# A minibinder for LptE, side chain by side chain

Our target was the LPS-assembly lipoprotein LptE from Sphaerotilaceae.

Target sequence: MLGGCGFALRQTPPLPFRRIALTGFVADSPLAGSLRQRLADAAQVVDTPGQAEVVLQSITDKRERSVVASTAAGQVRELQLRVRFEFRVVSPGGRELVPANELLLTRDMSYSESFALAKAQEEAELLTAMQDDIVQQVLRRLAQARP

Starting minibinder: PSEIELLIIYSIQIYDFFGNDRLILRVLRRQLRRYLRENGANRRFIRFVRRLYRRYRHRSRYIRFLFRQIFEVIREYQ

The two are predicted to dock like this:
Amino acid sequence: MLGGCGFALRQTPPLPFRRIALTGFVADSPLAGSLRQRLADAAQVVDTPGQAEVVLQSITDKRERSVVASTAAGQVRELQLRVRFEFRVVSPGGRELVPANELLLTRDMSYSESFALAKAQEEAELLTAMQDDIVQQVLRRLAQARP
Amino acid sequence: PSEIELLIIYSIQIYDFFGNDRLILRVLRRQLRRYLRENGANRRFIRFVRRLYRRYRHRSRYIRFLFRQIFEVIREYQ
Repeated sequence: MLGGCGFALRQTPPLPFRRIALTGFVADSPLAGSLRQRLADAAQVVDTPGQAEVVLQSITDKRERSVVASTAAGQVRELQLRVRFEFRVVSPGGRELVPANELLLTRDMSYSESFALAKAQEEAELLTAMQDDIVQQVLRRLAQARP
Repeated sequence: PSEIELLIIYSIQIYDFFGNDRLILRVLRRQLRRYLRENGANRRFIRFVRRLYRRYRHRSRYIRFLFRQIFEVIREYQ
């Protein structure tokens, strides 16, 4: 039912390779975990770059949360959430299949300590959505990465 | 799950994403103290916190710090 847009057509696109490795991610990276999960739908994620046809290299993976507005009494009223992810895609020999590029997402949200649970939930949902957006953009780049 | 249990879960997610965060920690400590004053350090709640700790303790040093803070508050009410 395409008219129902809410069915989330965020499927992993067909990929022009069978085996991929991820490098440069910090241990337990949530982004790496999400990528592995989504990639597994269409390719084999291997641990050894030498066994892969393409290697997704994380160059920058930064996440920041900052207070952008507060009352005179120091109560937080607005937060900014930022995700910056820079990556490239190379062959095992180092040939660049997708040049280094940076994805930057920013979301502002209102805040109130009086509604702490609701705001923590809202923030967690925004973070999930931001990461899903990054993952989808990466998958679209990978779909163009012909080894 | 209760309100405090959910707040702990969301705090873990925020810490997992950003690492240390003074705002959510301050908010969590305040809400946790309120809960403990009203309900005590009851066995069900302690078991819930320990289960989450066991599940997440290897994720990062920041997650371990968050749980250390939670346990410190719980000890104030034991």

Every structure and outcome here was a computational prediction, and none was measured in an assay.

## The binder's first two helices

Let's begin with L7R/V27I. In the binder's first helix, L7 rested against target L117; in its second, V27 met target E113 and A116. The variant came out far behind the starting design in the prediction. It had no reliable placement on the target, perhaps because a charged arginine was a poor partner for leucine.

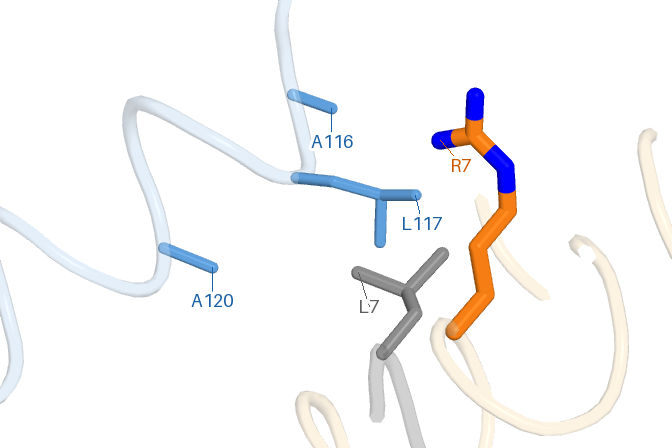
L7R near target A116, L117 and A120, with the old side chain gray, the new one orange and target residues blue. Here and below, any dashes link polar atoms that lie close in one sampled model; the discussion ignores those that don't recur across predictions.

Next came D16E/F17W. Binder D16 only grazed target P30, while F17 lay against target R63, V83, L127 and Q131. This pair was predicted to impair binding. E16 found no lasting partner, W17 missed target V83, and the neighboring binder F18 lost target L81. The larger ring may have fitted less deeply.

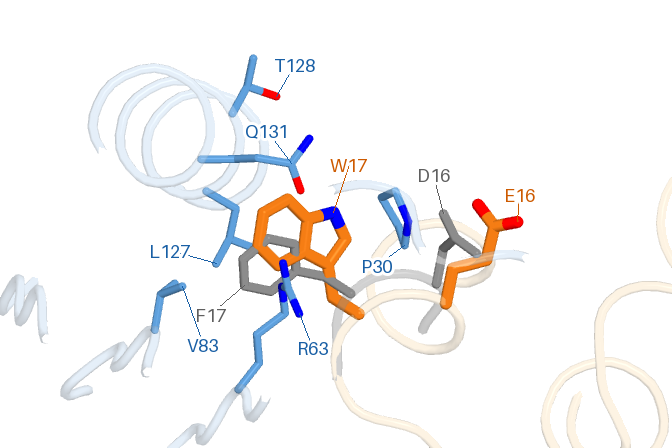
F17W and D16E, with target P30, R63, V83, L127 and Q131.

In E3D/Y10E/L23T, the original E3 touched target L117, Y10 covered target L117, A120 and Q121, and L23 reached target R65, V76, L79 and Y111. The variant fell behind in the prediction. D3 held on to target L117, but E10 let go of it, and T23 only skimmed the surface. Lost nonpolar coverage was a likely cost.

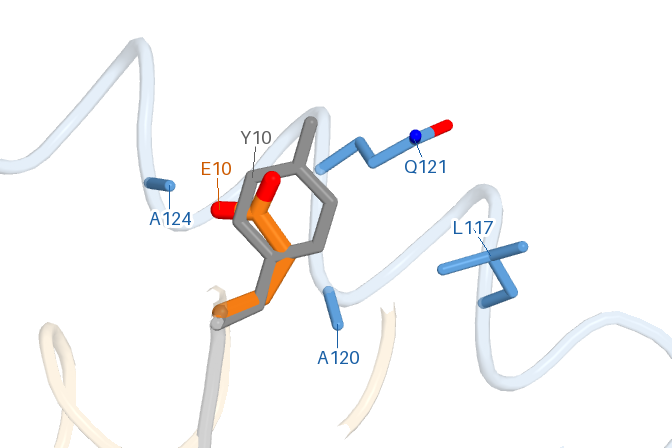
Y10E beside target L117, A120, Q121 and A124.

L7Q/F17Y/R59K changed the leucine on target L117, the phenylalanine on target V83 and L127, and a third-helix arginine against target D28. Predicted binding was severely impaired, and no dependable complex emerged. Putting an amide and a hydroxyl against nonpolar surfaces may have been costly, since polar groups give up water reluctantly.

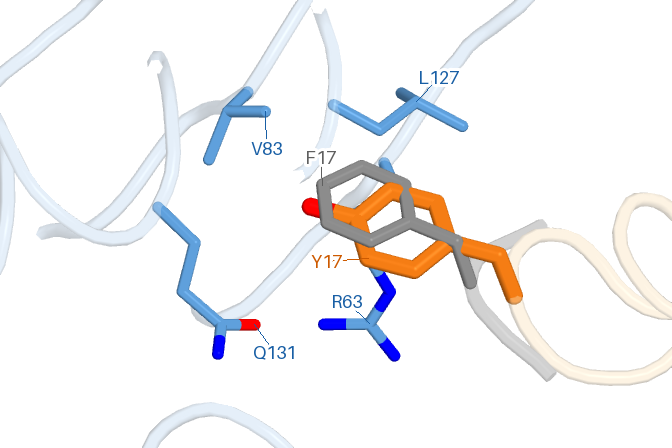
F17Y among target R63, V83, L127 and Q131.

## Around target R63, R65 and L127

What about F17M/D21I? Binder F17 spanned target R63 and L127, and D21, in the loop after the first helix, formed a salt bridge with target R65. The prediction put this variant far behind, with its position unresolved. Giving up a flat ring and a complementary charge together was a plausible cause.

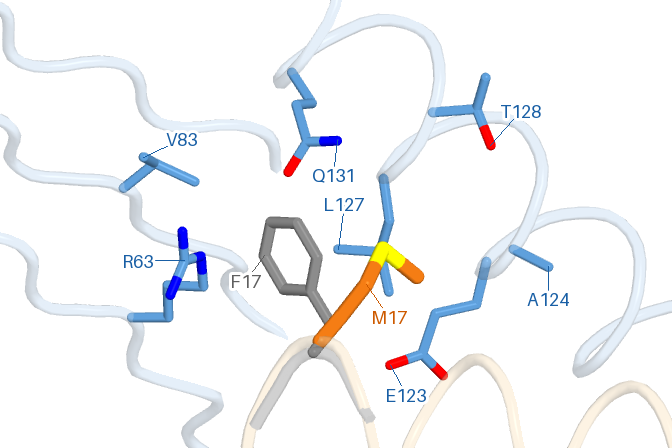
F17M laid onto the earlier design's pose, near target R63, V83, L127 and Q131.

F17I/F18Y/R59P altered the same ring, the arginine at target D28, and F18, which contacted target R63, E64, R65, L81 and L127. It came out about level in the prediction, so the starting design remained the current lead. I17 kept only target R63 and L127, and P59 had no stable contact, but binder Y18 and Y10 gained hydrogen bonds to target E123. Those bonds may have offset the lost packing.

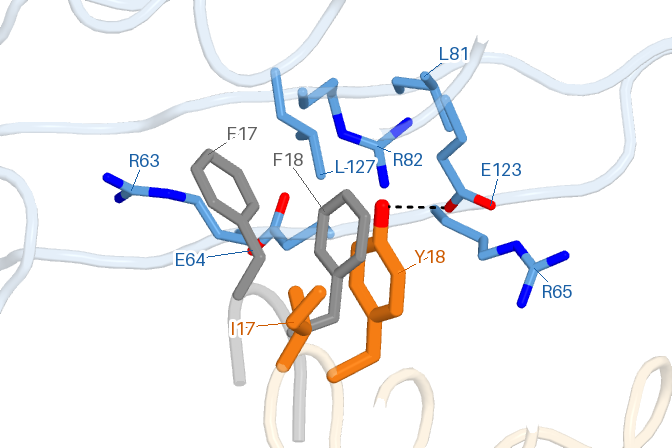
F18Y and F17I, with target R63, E64, R65, L81, E123 and L127.

Now take I14W/F18I/R26K. Binder I14 sat against target A120 and E123, F18 lay along the target strand carrying R63 and R65, and R26 paired with target E113. The mutations were predicted to impair binding greatly, leaving no credible arrangement. Tryptophan might have crowded the target helix while isoleucine underfilled the space beside it.

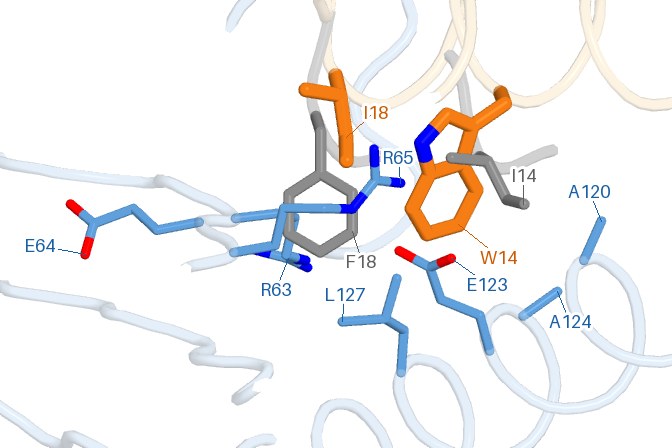
F18I and I14W near target R63, R65, A120, E123 and L127.

F18W/L23A enlarged one binder residue touching target R65 and shortened another. This variant came out far behind in the prediction and could not be placed with confidence. Too much bulk near target L81, too little near target V76, or both could have been responsible.

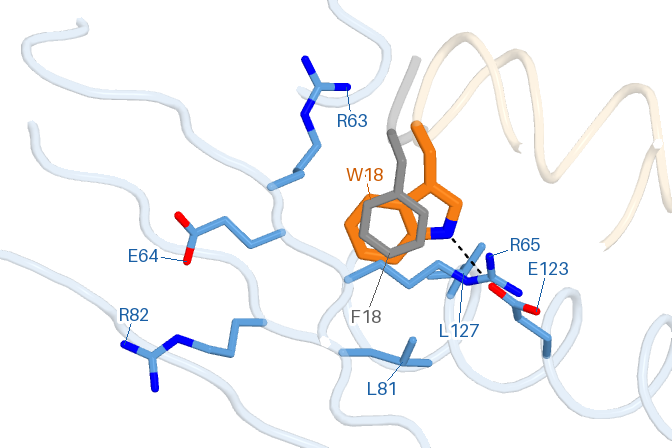
F18W beside target R63, E64, R65, L81 and L127.

Then there was Q13M/I14R/D21L. Binder Q13 brushed target A124, I14 met target A120 and E123, and D21 supplied the salt bridge to target R65. Predicted binding suffered heavily, with no trustworthy complex. Removing an acid and adding a positive charge near the target's arginines may have been unfavorable.

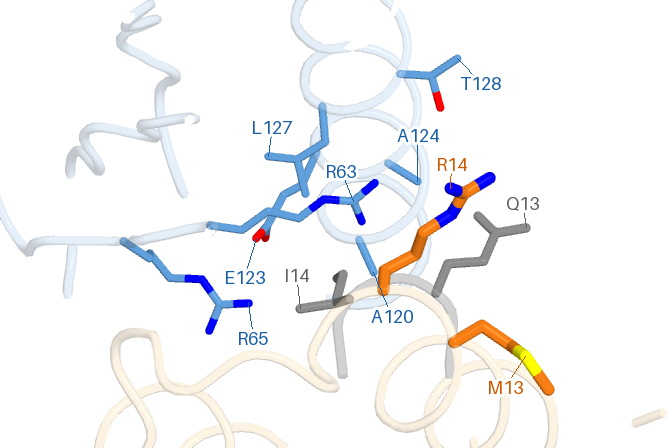
I14R and Q13M, with target R63, R65, A120, E123 and A124.

## Target A116, L117 and the neighboring strands

Consider E3R/V27I/S60N. Binder E3 touched target L117, V27 met target E113 and A116, and the loop residue S60 had no persistent partner. The variant came out ahead in the prediction and became the current lead, carrying all three mutations forward.

R3 stayed on target L117, I27 contacted target Y111 and A116, and N60 remained free. Isoleucine's extra carbon may have helped it reach the tyrosine, though no mutation was isolated. Since V27I was acceptable here, L7R looked the likelier problem in the first variant.

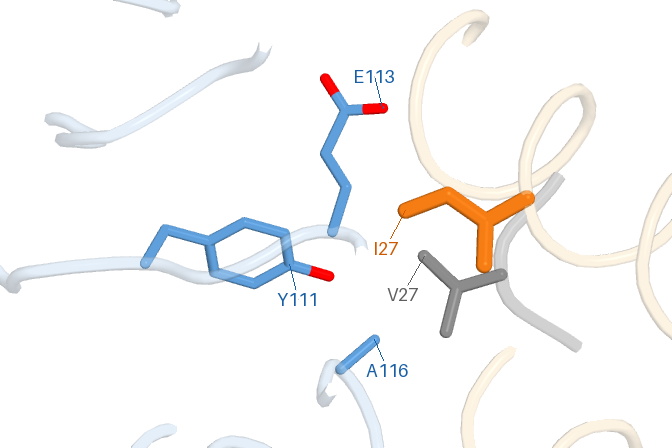
V27I near target Y111, E113 and A116.

On that background, F18H/D21T replaced the ring reaching target L81 and the acid paired with target R65. It was predicted to impair binding sharply. H18 hydrogen-bonded to target E123 but lost target R63, E64 and L81, while T21 merely brushed target R65. Apparently a new hydrogen bond could not repay the loss of both packing and a salt bridge.

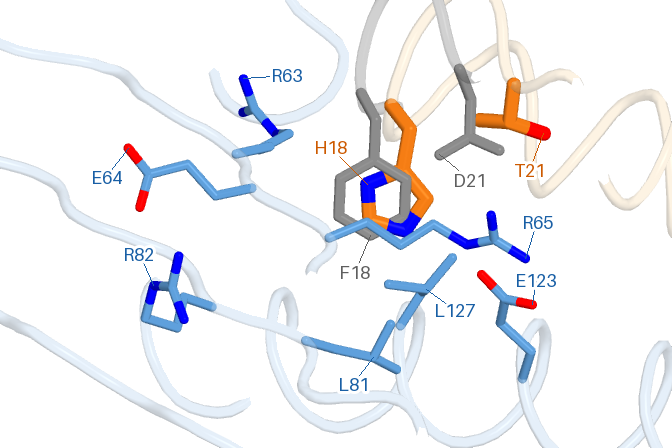
F18H and D21T, with target R63, E64, R65, L81 and E123.

F17I/I24V trimmed F17, then against target R63, V83 and L127, and I24, which lightly touched target R65. The variant finished far behind the current lead in the prediction, without a reliable placement. F17I had been tolerated alongside F18Y and R59P, so perhaps it needed that variant's hydrogen bonds, though I24V or the new background could also have mattered.

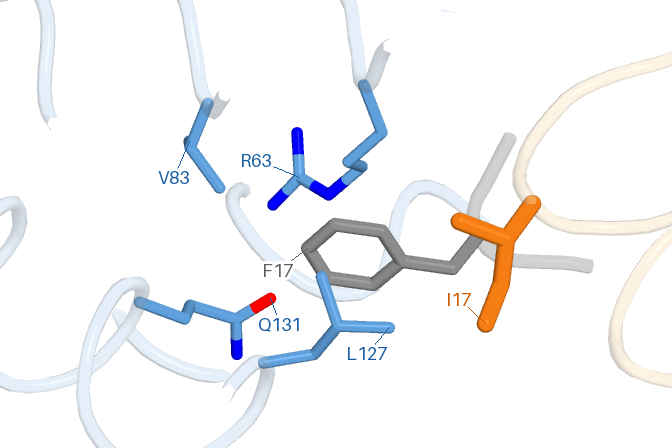
F17I among target R63, V83, L127 and Q131.

In L23E/R59F, the old leucine lay against target V76 and Y111, and the old arginine just reached target D28. The pair was predicted to impair binding badly, and the modelled complex was uncertain. Glutamate may have been ill suited to a largely nonpolar patch near the acidic target E113.

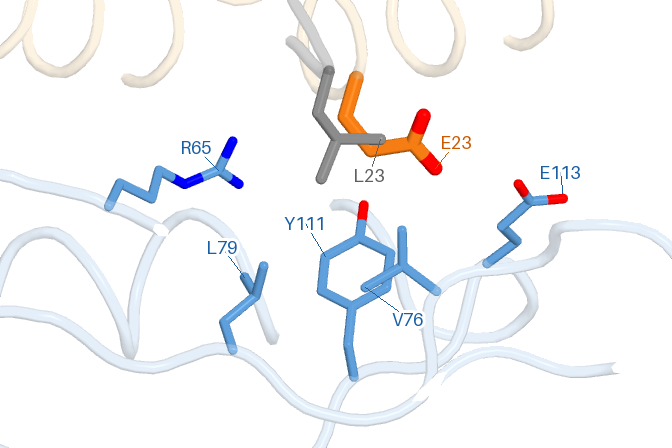
L23E beside target R65, V76, L79, Y111 and E113.

L7R/D16Q/F18Q changed the binder's leucine on target L117, its glancing contact with target P30, and its ring on target L81 and L127. This one landed far behind in the prediction. There was no convincing pose to inspect, but turning two hydrophobic side chains polar offered a likely explanation.

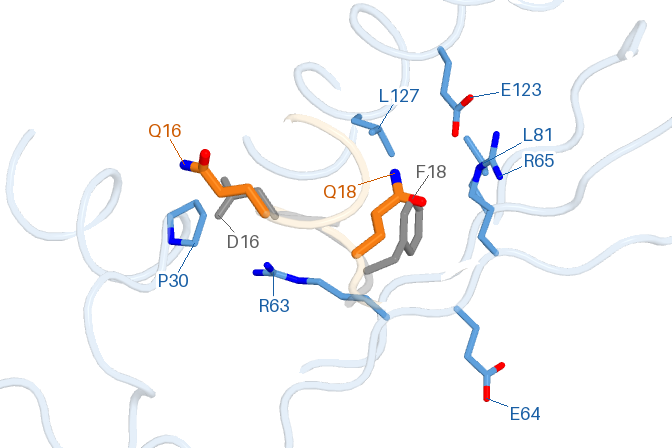
F18Q and D16Q laid onto the earlier design's pose, near target P30, R63, R65, L81 and L127.

## The target helix at A120 and the loop at E113

Now for L7F/Q13A. Binder L7 contacted target L117, while Q13 scarcely reached target A124. These mutations were predicted to improve binding, and both were kept in the current lead.

F7 spread across target A116, L117 and A120, and A13 made no lasting contact. Elsewhere, binder I14 gained target A120 and L127, and binder Q31 gained target A116, although L23 and I27 in the second helix gave up some contact. The broader nonpolar side chain probably seated the binder better, but alanine's preference for helices could also have contributed.

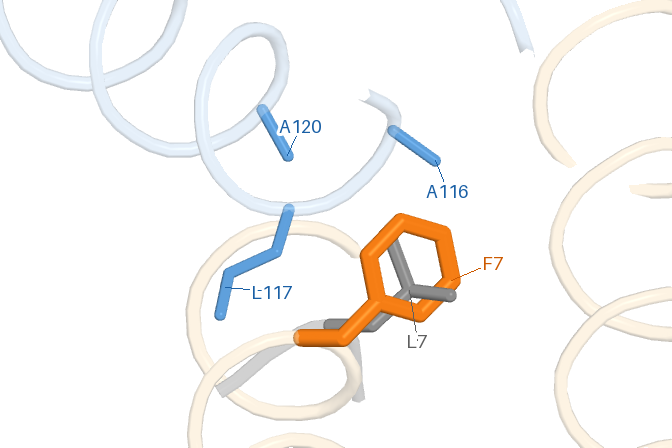
L7F with the old binder laid onto the new pose, beside target A116, L117 and A120.

I14Y/R26H/R30K followed. Binder I14 now nestled against target A120, E123 and L127, while R26 and R30 formed salt bridges with target E113. The variant trailed the current lead by a wide margin in the prediction, with no secure placement. Tyrosine may have been too bulky, and the mostly neutral histidine a poor substitute for arginine.

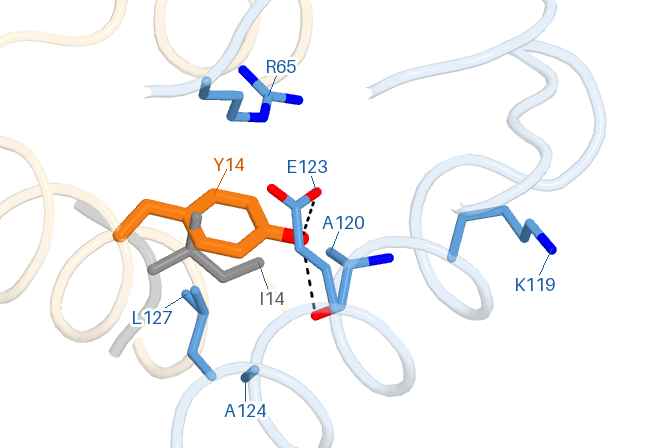
I14Y near target R65, A120, E123, A124 and L127.

With R3Y/I14L/Q31E, the residues replaced were R3 on target L117, that same I14, and Q31 on target A116. The prediction placed it far behind. Y3 retained its contact, but L14 lost target L127, E31 disengaged, and binder R59 lost a hydrogen bond to the backbone of target D28. Leucine's different branching or the added acid may have hurt, although these modest changes did not fully explain so large a drop.

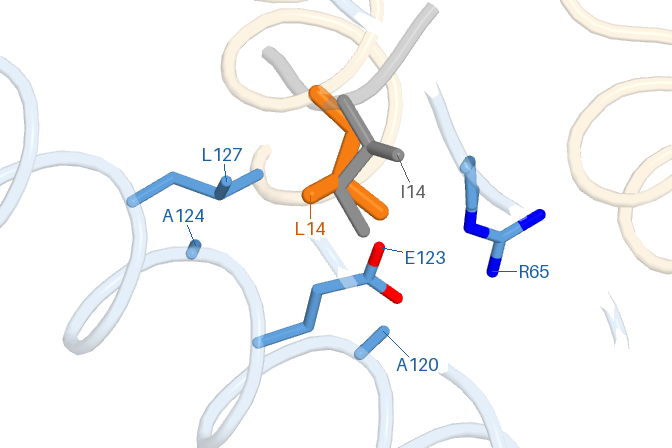
I14L beside target R65, A120, E123, A124 and L127.

In F17L/Q31M, the outgoing Q31 touched target A116. Binder F17 lay against target R63, V83, L127 and Q131, and its backbone hydrogen-bonded to that arginine. The variant was predicted to impair binding greatly and gave no well-defined complex. Leucine possibly lacked the ring's reach, though a cost from Q31M could not be excluded.

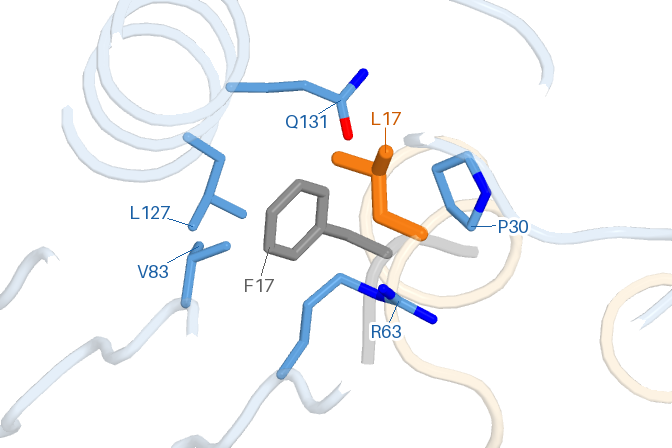
F17L laid onto the earlier design's pose, with target R63, V83, L127 and Q131.

F7M/R30H exchanged the ring on target A116, L117 and A120 and an arginine paired with target E113. Predicted binding was essentially unchanged, and the current lead stayed. M7 covered the same target residues, whereas H30 made no consistent contact. This suggested that position 7 did not require aromaticity, and that the R30 salt bridge was dispensable in this setting.

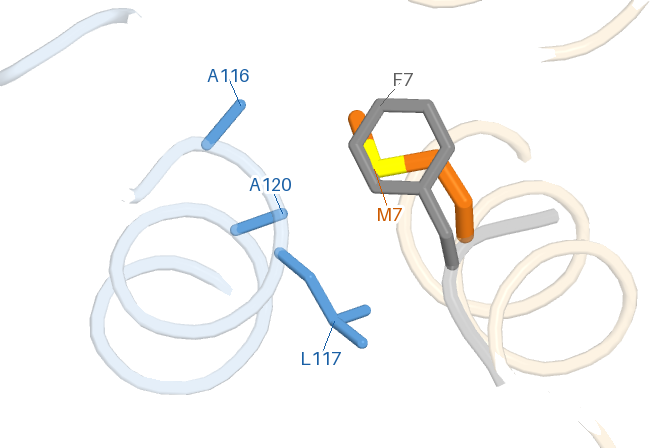
F7M against target A116, L117 and A120.

## The interface as a whole

The best design overall carried E3R/L7F/Q13A/V27I/S60N. It came out far ahead of the start in the prediction, with a confidently modelled interface in which binder N60, initially free, joined R59 in hydrogen bonding to target D28.

Final sequence: PSRIELFIIYSIAIYDFFGNDRLILRILRRQLRRYLRENGANRRFIRFVRRLYRRYRHRNRYIRFLFRQIFEVIREYQ

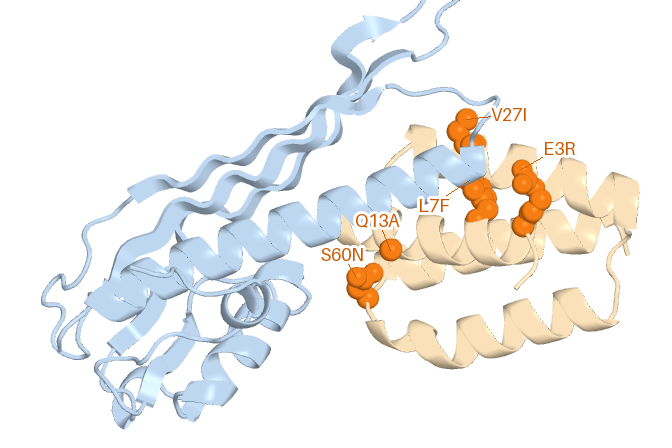
The whole final complex, with the target pale blue, the binder pale orange and side chains that differ from the start as orange spheres.

So what did LptE want from a binder? Mutations always came in groups, so the preferences at single positions remained inferences. The predictions favored a largely hydrophobic face on the first helix: phenylalanine or methionine at 7, tyrosine at 10 and isoleucine at 14 along the target helix, then phenylalanines at 17 and 18 reaching the target strands. Tyrosine at 18 was tolerated in one combination, where it hydrogen-bonded to target E123.

Around that core, they favored an acid at binder position 21 for target R65, nonpolar side chains at 23 and 27, and arginine at 26 for target E113, with more latitude at 3, 13 and 30. The changes to avoid, by these predictions, were polar or charged replacements at 7 and 23, a bulkier or differently branched residue at 14, tryptophan at 17 or 18, and the loss of either ring without compensating contacts.